# Substitutions in an antibody Fv against a DUF2551 protein

The target is a DUF2551 domain-containing protein, or possibly one domain of it.

Target sequence: MGSIRSKIKSRVEKFIEVDSTGYRRAILCIFIKVKKATIDELHEMLGKKYNVSRNTVASMVGYIHSKLGILRSHKESYKTPMVYTLREEYLDLLMKVVNTPPESSNDAIA

The site combines a short loop, its flanking helices, and residues from the middle and C-terminal end of the chain. The binder is an antibody Fv, numbered sequentially along each chain.

Starting design: VH: QVQLKESGPGLVAPSQSLSITCTVSGFSLTSHWFHWVRQPPGKGLEWLGIIRYRGSKGYDSALMSRLSISKDNSKSQVFLKMNSLQSTDTAMYYCASSNWTSGNAFQYWGQGTLVTVSA VL: DVLMTQTPLSLPVSLGDQASISCRSSQIVKDEFGVNLLEWYLQKPGQSPKLLIYKASNRASGVPDRFSGSGSGTDFTLKISGVEAEDLGVYYCFQILGSTFTFGGGTQLEIK

The two are predicted to dock like this:
């Protein structure tokens, strides 16, 4: 059984490995850069490169928060938007998984 | 500049195995997904399988028992192996790739290599 | 496995006509975030396929405005307004949901 960090690493790897749209890696790259954002801010930043709806962005952020476990969320008040913040202890892990190419594959057939 | 080039055996006897190599230049294999696609003469395109940048794979379910896709990042090569060949496996075989952040399946295509399965 | 059924199999047209090609999937090809993972390709004789439309309705770079994609879930349509000679060839839909991907059977766009 792996550590909590090892489990989170595996979840992030799987999340981006099957990313047919490119949205998943792009949103993680944004969190690495800006550390925290609202859904509207993420939608605006993704919209510079992608034609993606706000609802899709909200769904992805919700998944990243609840299933990957790398974000925390808070509101300043009932009337302000939810702010999602990258958990500091996972920044280095996320940078390695998202920005660093994987090591060579040993699946080669001679 | 980007190039994918397939190299295969040309003619193969029935019941034998097929091995095709896709040699890649112009980018690292770790930045792209790679697909194998075939097209029997006069027929439509058939997707065979994918190997993603971290090595995870997917195969057409009807063919998966006979297919193996692999890669060697250091040699910039992607491999297709298919066992138990029949005449219906005669086709043009393509490798194709896309940057895994591009949002589409096929950004670059090789020119293909014809494989004929005949006694 | 997702079956992709294209109709018609052959579509004869005169230049300048509107063409409409249907693609139906046996399962919803929308991901858990609501994105339609459906592409359209054109293959001209002797050439590799060229991307026309991705995510059901987005034109790829350099694709003329006369191409439009629509639909969601299981039913998708490619429309070509004012068919030109360069548009002739075989059109394929392609689904990319999950780890097993599927081409449609193809629709040949040809001159009457």
């Amino acid at each position: 059984m792996g550590s909590i960090r090892s489990k989170i690493k595996s979840r992030v790897e799987k999340f981006i490995e099957v990313d047919s749209t490119g949205y998943r890696r792009a949103i993680l790259c944004i969190f690495i850069k800006v550390k925290k954002a609202t859904i509207d801010e993420l939608h605006e930043m993704l919209g510079k490169k992608y034609n993606v709806s706000r609802n899709t962005v909200a769904s992805m952020v919700g998944y990243i928060h609840s299933k990957l476990g790398i974000l925390r969320s808070h509101k300043e008040s009932y009337k302000t938007p939810m702010v999602y913040t990258l958990r500091e202890e996972y920044l280095d892990l996320l940078m390695k998984v998202v920005n660093t190419p994987p090591e060579s594959s040993n699946d080669a057939i001679a | 500049q980007v190039q994918l080039k397939e190299s295969g055996p040309g003619l193969v006897a029935p019941s034998q195995s097929l091995s095709i190599t896709c040699t890649v230049s112009g980018f690292s294999l770790t930045s792209h997904w790679f697909h194998w696609v075939r097209q029997p003469p006069g027929k439509g395109l058939e997707w065979l399988g994918i190997i993603r940048y971290r090595g995870s794979k997917g195969y057409d379910s009807a063919l998966m028992s006979r297919l193996s896709i692999s890669k060697d990042n250091s040699k910039s090569q992607v491999f297709l192996k298919m066992n138990s060949l029949q005449s219906t496996d005669t086709a043009m075989y393509y490798c194709a790739s896309s940057n895994w952040t591009s949002g589409n399946a096929f950004q670059y295509w090789g020119q293909g290599t014809l494989v004929t399965v005949s006694a | 496995d997702v079956l992709m059924t294209q109709t018609p199999l052959s579509l004869p047209v005169s230049l300048g006509d509107q063409a409409s090609i249907s693609c139906r999937s046996s399962q919803i090809v929308k991901d858990e975030f609501g994105v339609n993972l459906l592409e359209w390709y054109l293959q001209k004789p002797g050439q590799s396929p060229k991307l026309l439309i991705y995510k059901a309705s987005n034109r790829a770079s350099g694709v003329p405005d006369r191409f439009s994609g629509s639909g969601s879930g299981t039913d998708f349509t490619l429309k070509i307004s004012g068919v030109e000679a360069e548009d002739l060839g075989v059109y394929y839909c392609f689904q990319i949901l999950g780890s097993t991907f599927t081409f449609g059977g193809g629709t040949q766009l040809e001159i009457k």

All structures and outcomes here are computed predictions that have not been checked by experiment.

## 1. Heavy-chain R52->I/R54->E and light-chain D31->S

Both CDR-H2 arginines hydrogen-bond with target E17, while light-chain D31 grazes target T21. In this variant, the predicted hold on the target is weaker, so the start remains the working design. The model cannot place the variant reliably. Trading two positive charges for a negative one beside E17 is a plausible cause, though no substitution is isolated.

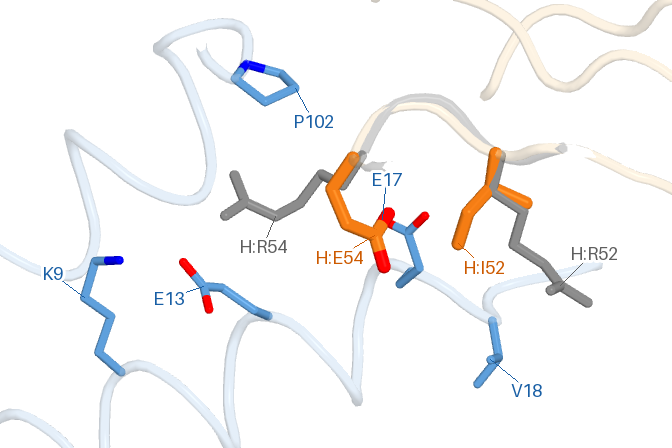
Heavy-chain R52->I/R54->E laid onto the earlier pose near target E13, E17 and P102, with old side chains gray, new ones orange and target residues blue. Only one of the repeated predictions is pictured each time, with dashes for its possible hydrogen bonds; some don't hold up in repeat predictions, and the text doesn't count them.

## 2. Heavy-chain W33->Y/N104->I

W33 in CDR-H1 rests against target D19 and S20, and N104 in CDR-H3 brushes S20. Given these substitutions, the model expects improved binding, and both are carried forward. Y33 hydrogen-bonds to the D19 backbone, while I104 still only brushes S20. The tyrosine hydroxyl may suit this polar loop better than a bulky indole, but either substitution could be responsible.

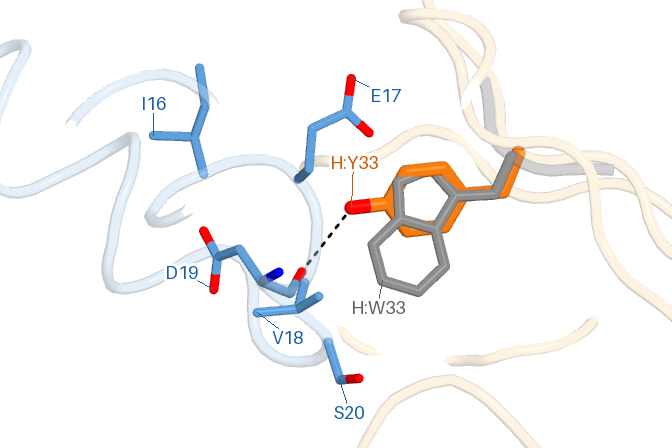
Heavy-chain W33->Y beside target residues I16 through S20.

## 3. Heavy-chain S56->T/W100->F and light-chain V35->Q

Heavy-chain S56 hydrogen-bonds to target E17, heavy-chain W100 lies against target R25, and light-chain V35 meets target Y23. With these substitutions, predicted binding comes out far weaker than for the working design, which is retained. No dependable pose emerges. Threonine's extra methyl might disturb the E17 bond, or polar glutamine might fit poorly against Y23, but the effects cannot be separated.

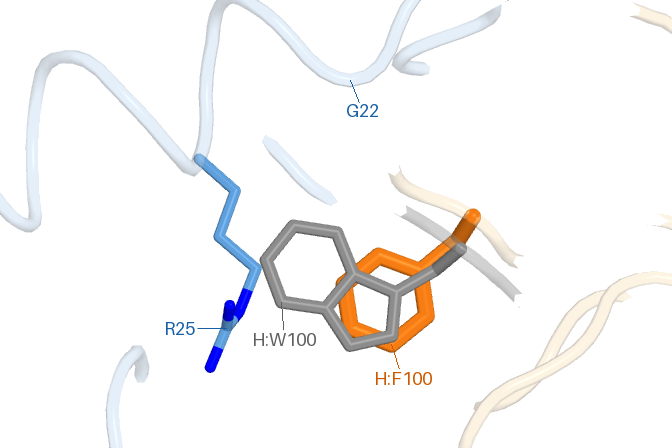
Heavy-chain W100->F with target G22 and R25.

## 4. Heavy-chain W100->I

Here only W100, the CDR-H3 residue against target R25, changes. The computed result is a gain in binding over the working design, and I100 is kept. Isoleucine also lies against R25, so that contact does not require an aromatic ring. A compact aliphatic group may fit the arginine more comfortably, although the contacts alone do not explain the gain.

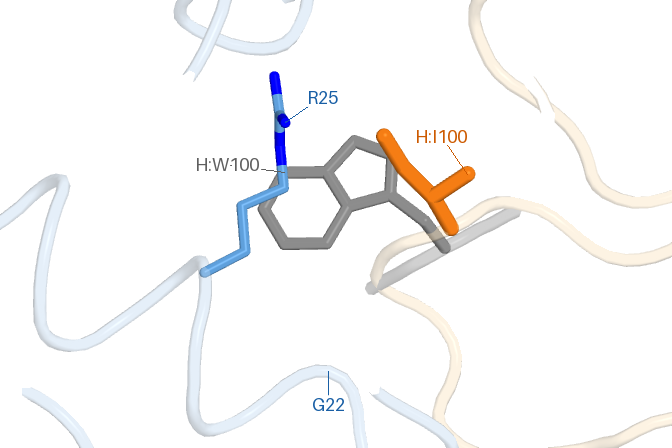
Heavy-chain W100->I with target G22 and R25.

## 5. Heavy-chain G103->R/Y108->L and light-chain G98->D

Heavy-chain G103 skims target S20, T21 and G22, heavy-chain Y108 has no lasting contact, and light-chain G98 just reaches target V18. Predicted binding moves sharply downward, and the variant is dropped. Its placement is uncertain. Both glycines lie close to the target, so added side chains could crowd the interface or distort their own loops.

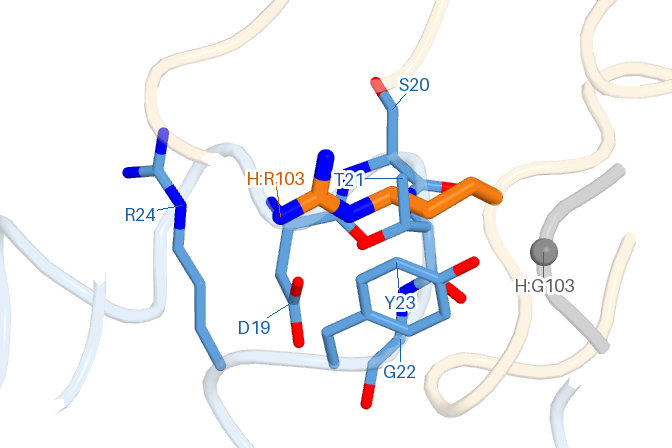
Heavy-chain G103->R laid onto the earlier pose, beside target residues D19 through R24.

## 6. Heavy-chain Y108->F and light-chain F33->H

Heavy-chain Y108 has no stable target partner. Light-chain F33, in CDR-L1, nestles among target F15, R24, S59, M60 and Y63, with its backbone bonded to T56. In the model, the pair appears to compromise binding severely, and neither is kept. H33 retains the T56 bond and adds a hydrogen bond to S59, but loses F15 and R24. This largely hydrophobic pocket probably prefers phenylalanine to a smaller, polar ring, though an effect of Y108->F cannot be excluded.

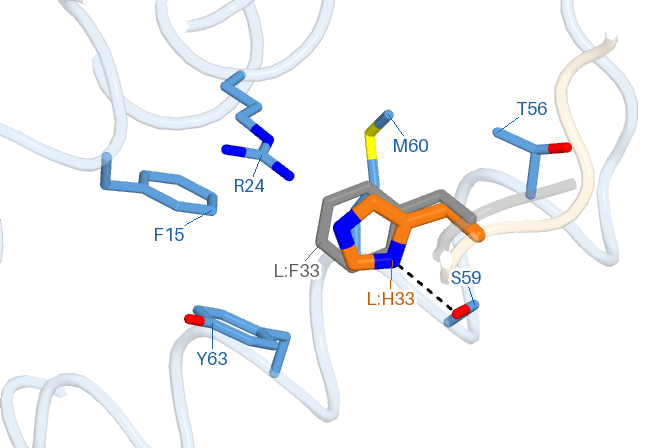
Light-chain F33->H among target F15, R24, T56, S59, M60 and Y63.

## 7. Heavy-chain T101->G and light-chain I96->V

Heavy-chain T101 hydrogen-bonds to target K49 and, through its backbone, to Y50. Light-chain I96 sits against target S20 and makes a backbone hydrogen bond to it. This variant's modelled hold is much weaker, and the working design stands. Without a trustworthy pose the reason is conjecture, but glycine removes the hydroxyl available to K49 and may loosen CDR-H3, while valine offers S20 less surface.

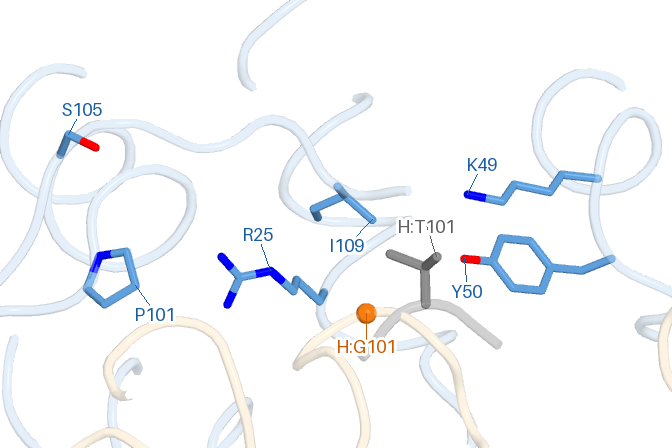
Heavy-chain T101->G with target residues including R25, K49 and Y50.

## 8. Light-chain D31->E

D31 in CDR-L1 makes no persistent target contact in the working design. Given this extra methylene, the model expects greatly diminished binding, so D31 stays. E31 finds no steady partner either, and the pose shifts. Light-chain I96 loses its bond to target S20, and light-chain E32 comes close to target D19. The lost bond and the like-charge repulsion probably make the cost an indirect one in this background.

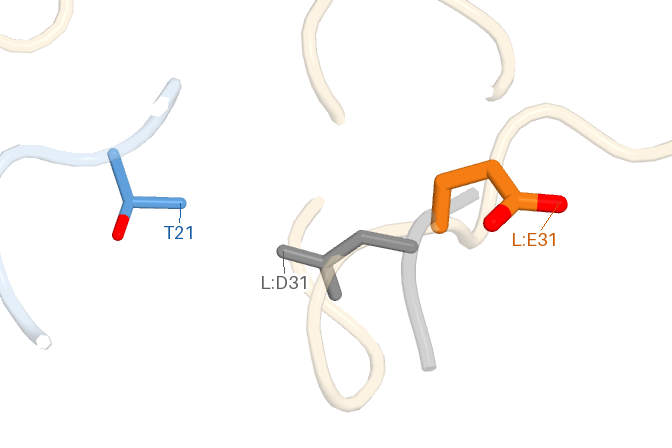
Light-chain D31->E near target T21.

## 9. Heavy-chain S56->H/G103->S and light-chain F33->W

Heavy-chain S56 bonds to target E17, heavy-chain G103 skims the target's S20 loop, and light-chain F33 fills the pocket by target M60. With these substitutions, computed binding comes out far below the working design, and none is adopted. The model settles on no clear arrangement. All three residues grow at close-fitting positions, so crowding at any of them is possible.

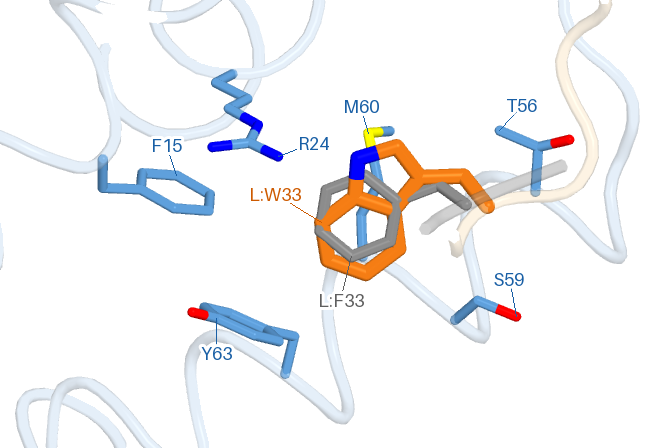
Light-chain F33->W among target F15, R24, T56, S59, M60 and Y63.

## 10. Heavy-chain T101->E/S102->T/F106->M

Of these CDR-H3 residues, only T101 engages the target steadily, at K49 and Y50. The predicted result is a gain in binding, and this becomes the working design. E101 forms a salt bridge with K49 and preserves the backbone bond to Y50. T102 grazes target T21 and G22, while M106 has no regular contact.

Elsewhere, heavy-chain R54 gains a salt bridge to target E17, and heavy-chain I104 pairs its backbone with that of target S20, as the light chain gives up some contacts with S20 and Y23. Charge pairing at K49 is an attractive explanation, but the gain belongs to the set.

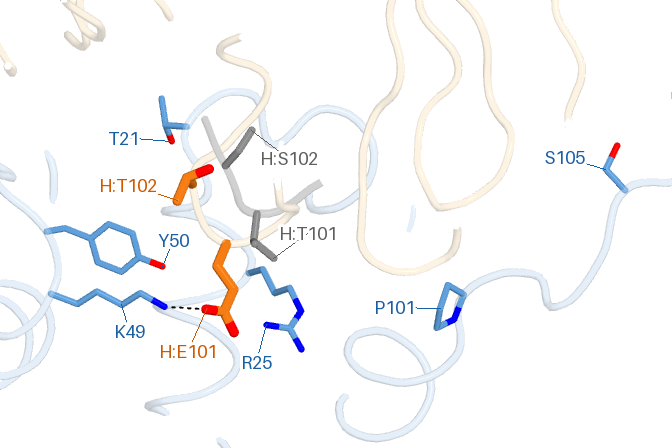
Heavy-chain T101->E/S102->T with target residues including T21, K49 and Y50.

## 11. Heavy-chain I51->L/A105->R and light-chain D31->E

Neither heavy-chain residue contacts the target consistently, and light-chain D31 now lightly touches target T21. The direction of predicted binding is upward, and all three are carried forward. E31 lies against T21 and forms a salt bridge with target R24, and light-chain L37 regains target S20. L51 and R105 make no steady target contact.

The same glutamate was costly alone in variant 8. The heavy-chain substitutions made here or in variant 10 may position it to reach R24, so its value seems to depend on context.

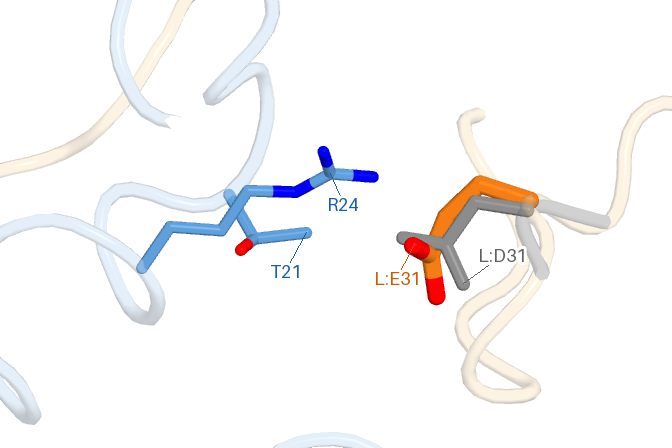
Light-chain D31->E with target T21 and R24.

## 12. Light-chain L37->F

L37 in CDR-L1 rests on target S20. In the model, this substitution appears to weaken binding greatly, and leucine is retained. F37 reaches both S20 and T21, but light-chain V35 loses target T21 and Y23, and light-chain K55 loses its bond to the T21 backbone. The larger ring probably pushes its neighbours off the loop, and new contacts with target K49 and N51 do not appear to compensate.

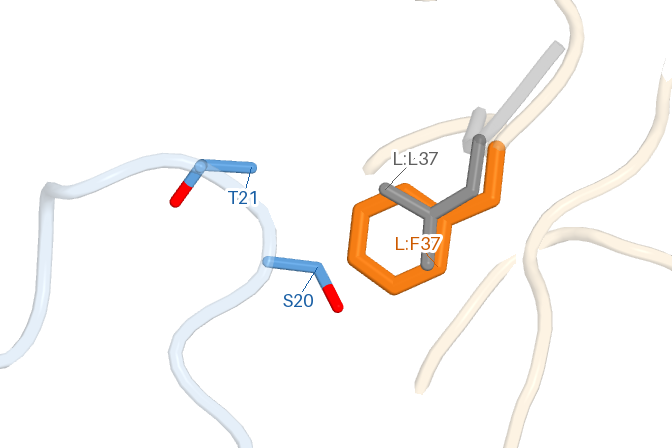
Light-chain L37->F with target S20 and T21.

## 13. Heavy-chain Y33->F and light-chain L37->R/N58->V

Heavy-chain Y33 bonds to the target D19 backbone, light-chain L37 meets target S20, and light-chain N58 bonds to target N51. The variant's predicted hold is far weaker, leaving the working design unchanged. F33 and V58 lose those hydrogen bonds. R37 makes new ones to target V18 and S20, but brings its positive charge near target R24. Both the lost bonds and the repulsion could contribute.

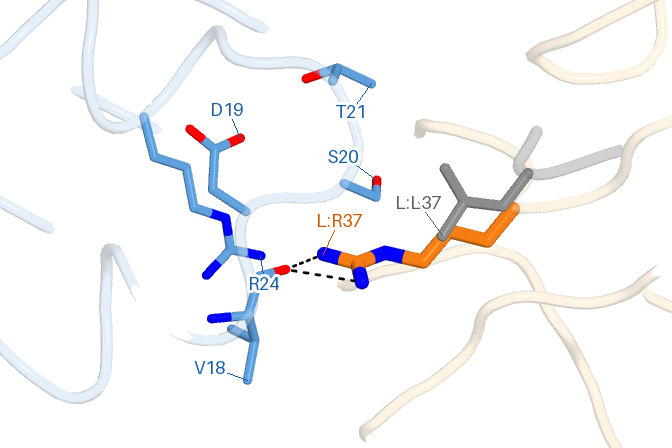
Light-chain L37->R with target V18, D19, S20, T21 and R24.

## 14. Heavy-chain G103->P and light-chain F33->Y

Heavy-chain G103 runs lightly along target D19 through G22, and light-chain F33 occupies the pocket lined by target F15, M60 and Y63. Given this pair, the model expects much poorer binding, and it is discarded. No reliable structure shows why. Proline may restrict CDR-H3, or the tyrosine hydroxyl may be hard to bury.

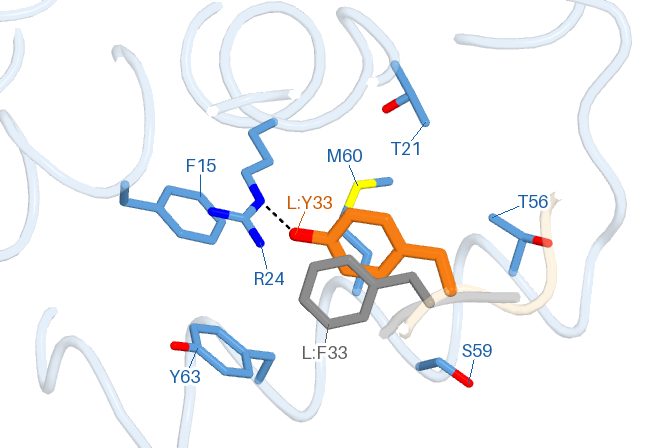
Light-chain F33->Y among target residues including F15, M60 and Y63.

## The resulting design and what the target favors

Variant 11 is the overall best, with predicted binding far better than the start and a confidently modelled interface. It carries heavy-chain W33->Y/I51->L/W100->I/T101->E/S102->T/N104->I/A105->R/F106->M and light-chain D31->E.

Final design: VH: QVQLKESGPGLVAPSQSLSITCTVSGFSLTSHYFHWVRQPPGKGLEWLGILRYRGSKGYDSALMSRLSISKDNSKSQVFLKMNSLQSTDTAMYYCASSNIETGIRMQYWGQGTLVTVSA VL: DVLMTQTPLSLPVSLGDQASISCRSSQIVKEEFGVNLLEWYLQKPGQSPKLLIYKASNRASGVPDRFSGSGSGTDFTLKISGVEAEDLGVYYCFQILGSTFTFGGGTQLEIK

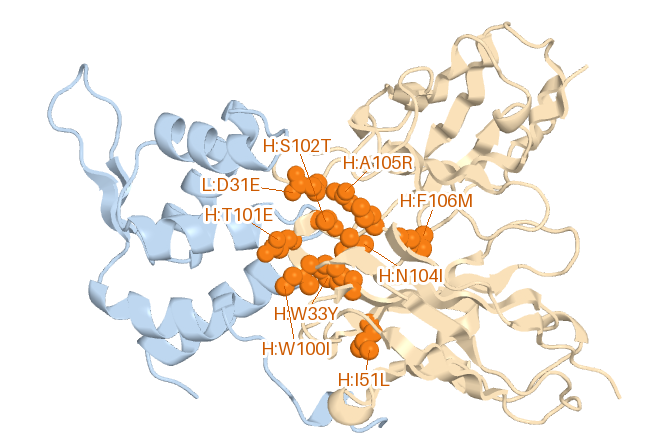
The final complex, with the target pale blue, the binder pale orange and side chains that differ from the start as orange spheres.

The predictions favor a close, uncrowded fit around the target's D19 to G22 loop. Heavy-chain Y33, the heavy-chain I104 backbone and light-chain K55 hydrogen-bond to its main chain, while light-chain V35 and L37 supply modest aliphatic surfaces. Nearby, the favored design has phenylalanine at light-chain 33 for the hydrophobic pocket and a compact aliphatic residue at heavy-chain 100 against target R25.

Around these contacts, the predictions favor complementary charges: heavy-chain R54 for target E13 and E17, heavy-chain E101 for target K49, and light-chain E32 for target R24, joined by E31 where the pose lets it reach. Small polar residues at heavy-chain 56 and light-chain 58 bond to target E17 and N51. The model argues against extra bulk at light-chain 37 and, less directly, against like charges in close proximity or replacing heavy-chain G103 or light-chain F33, which were only ever changed alongside other residues.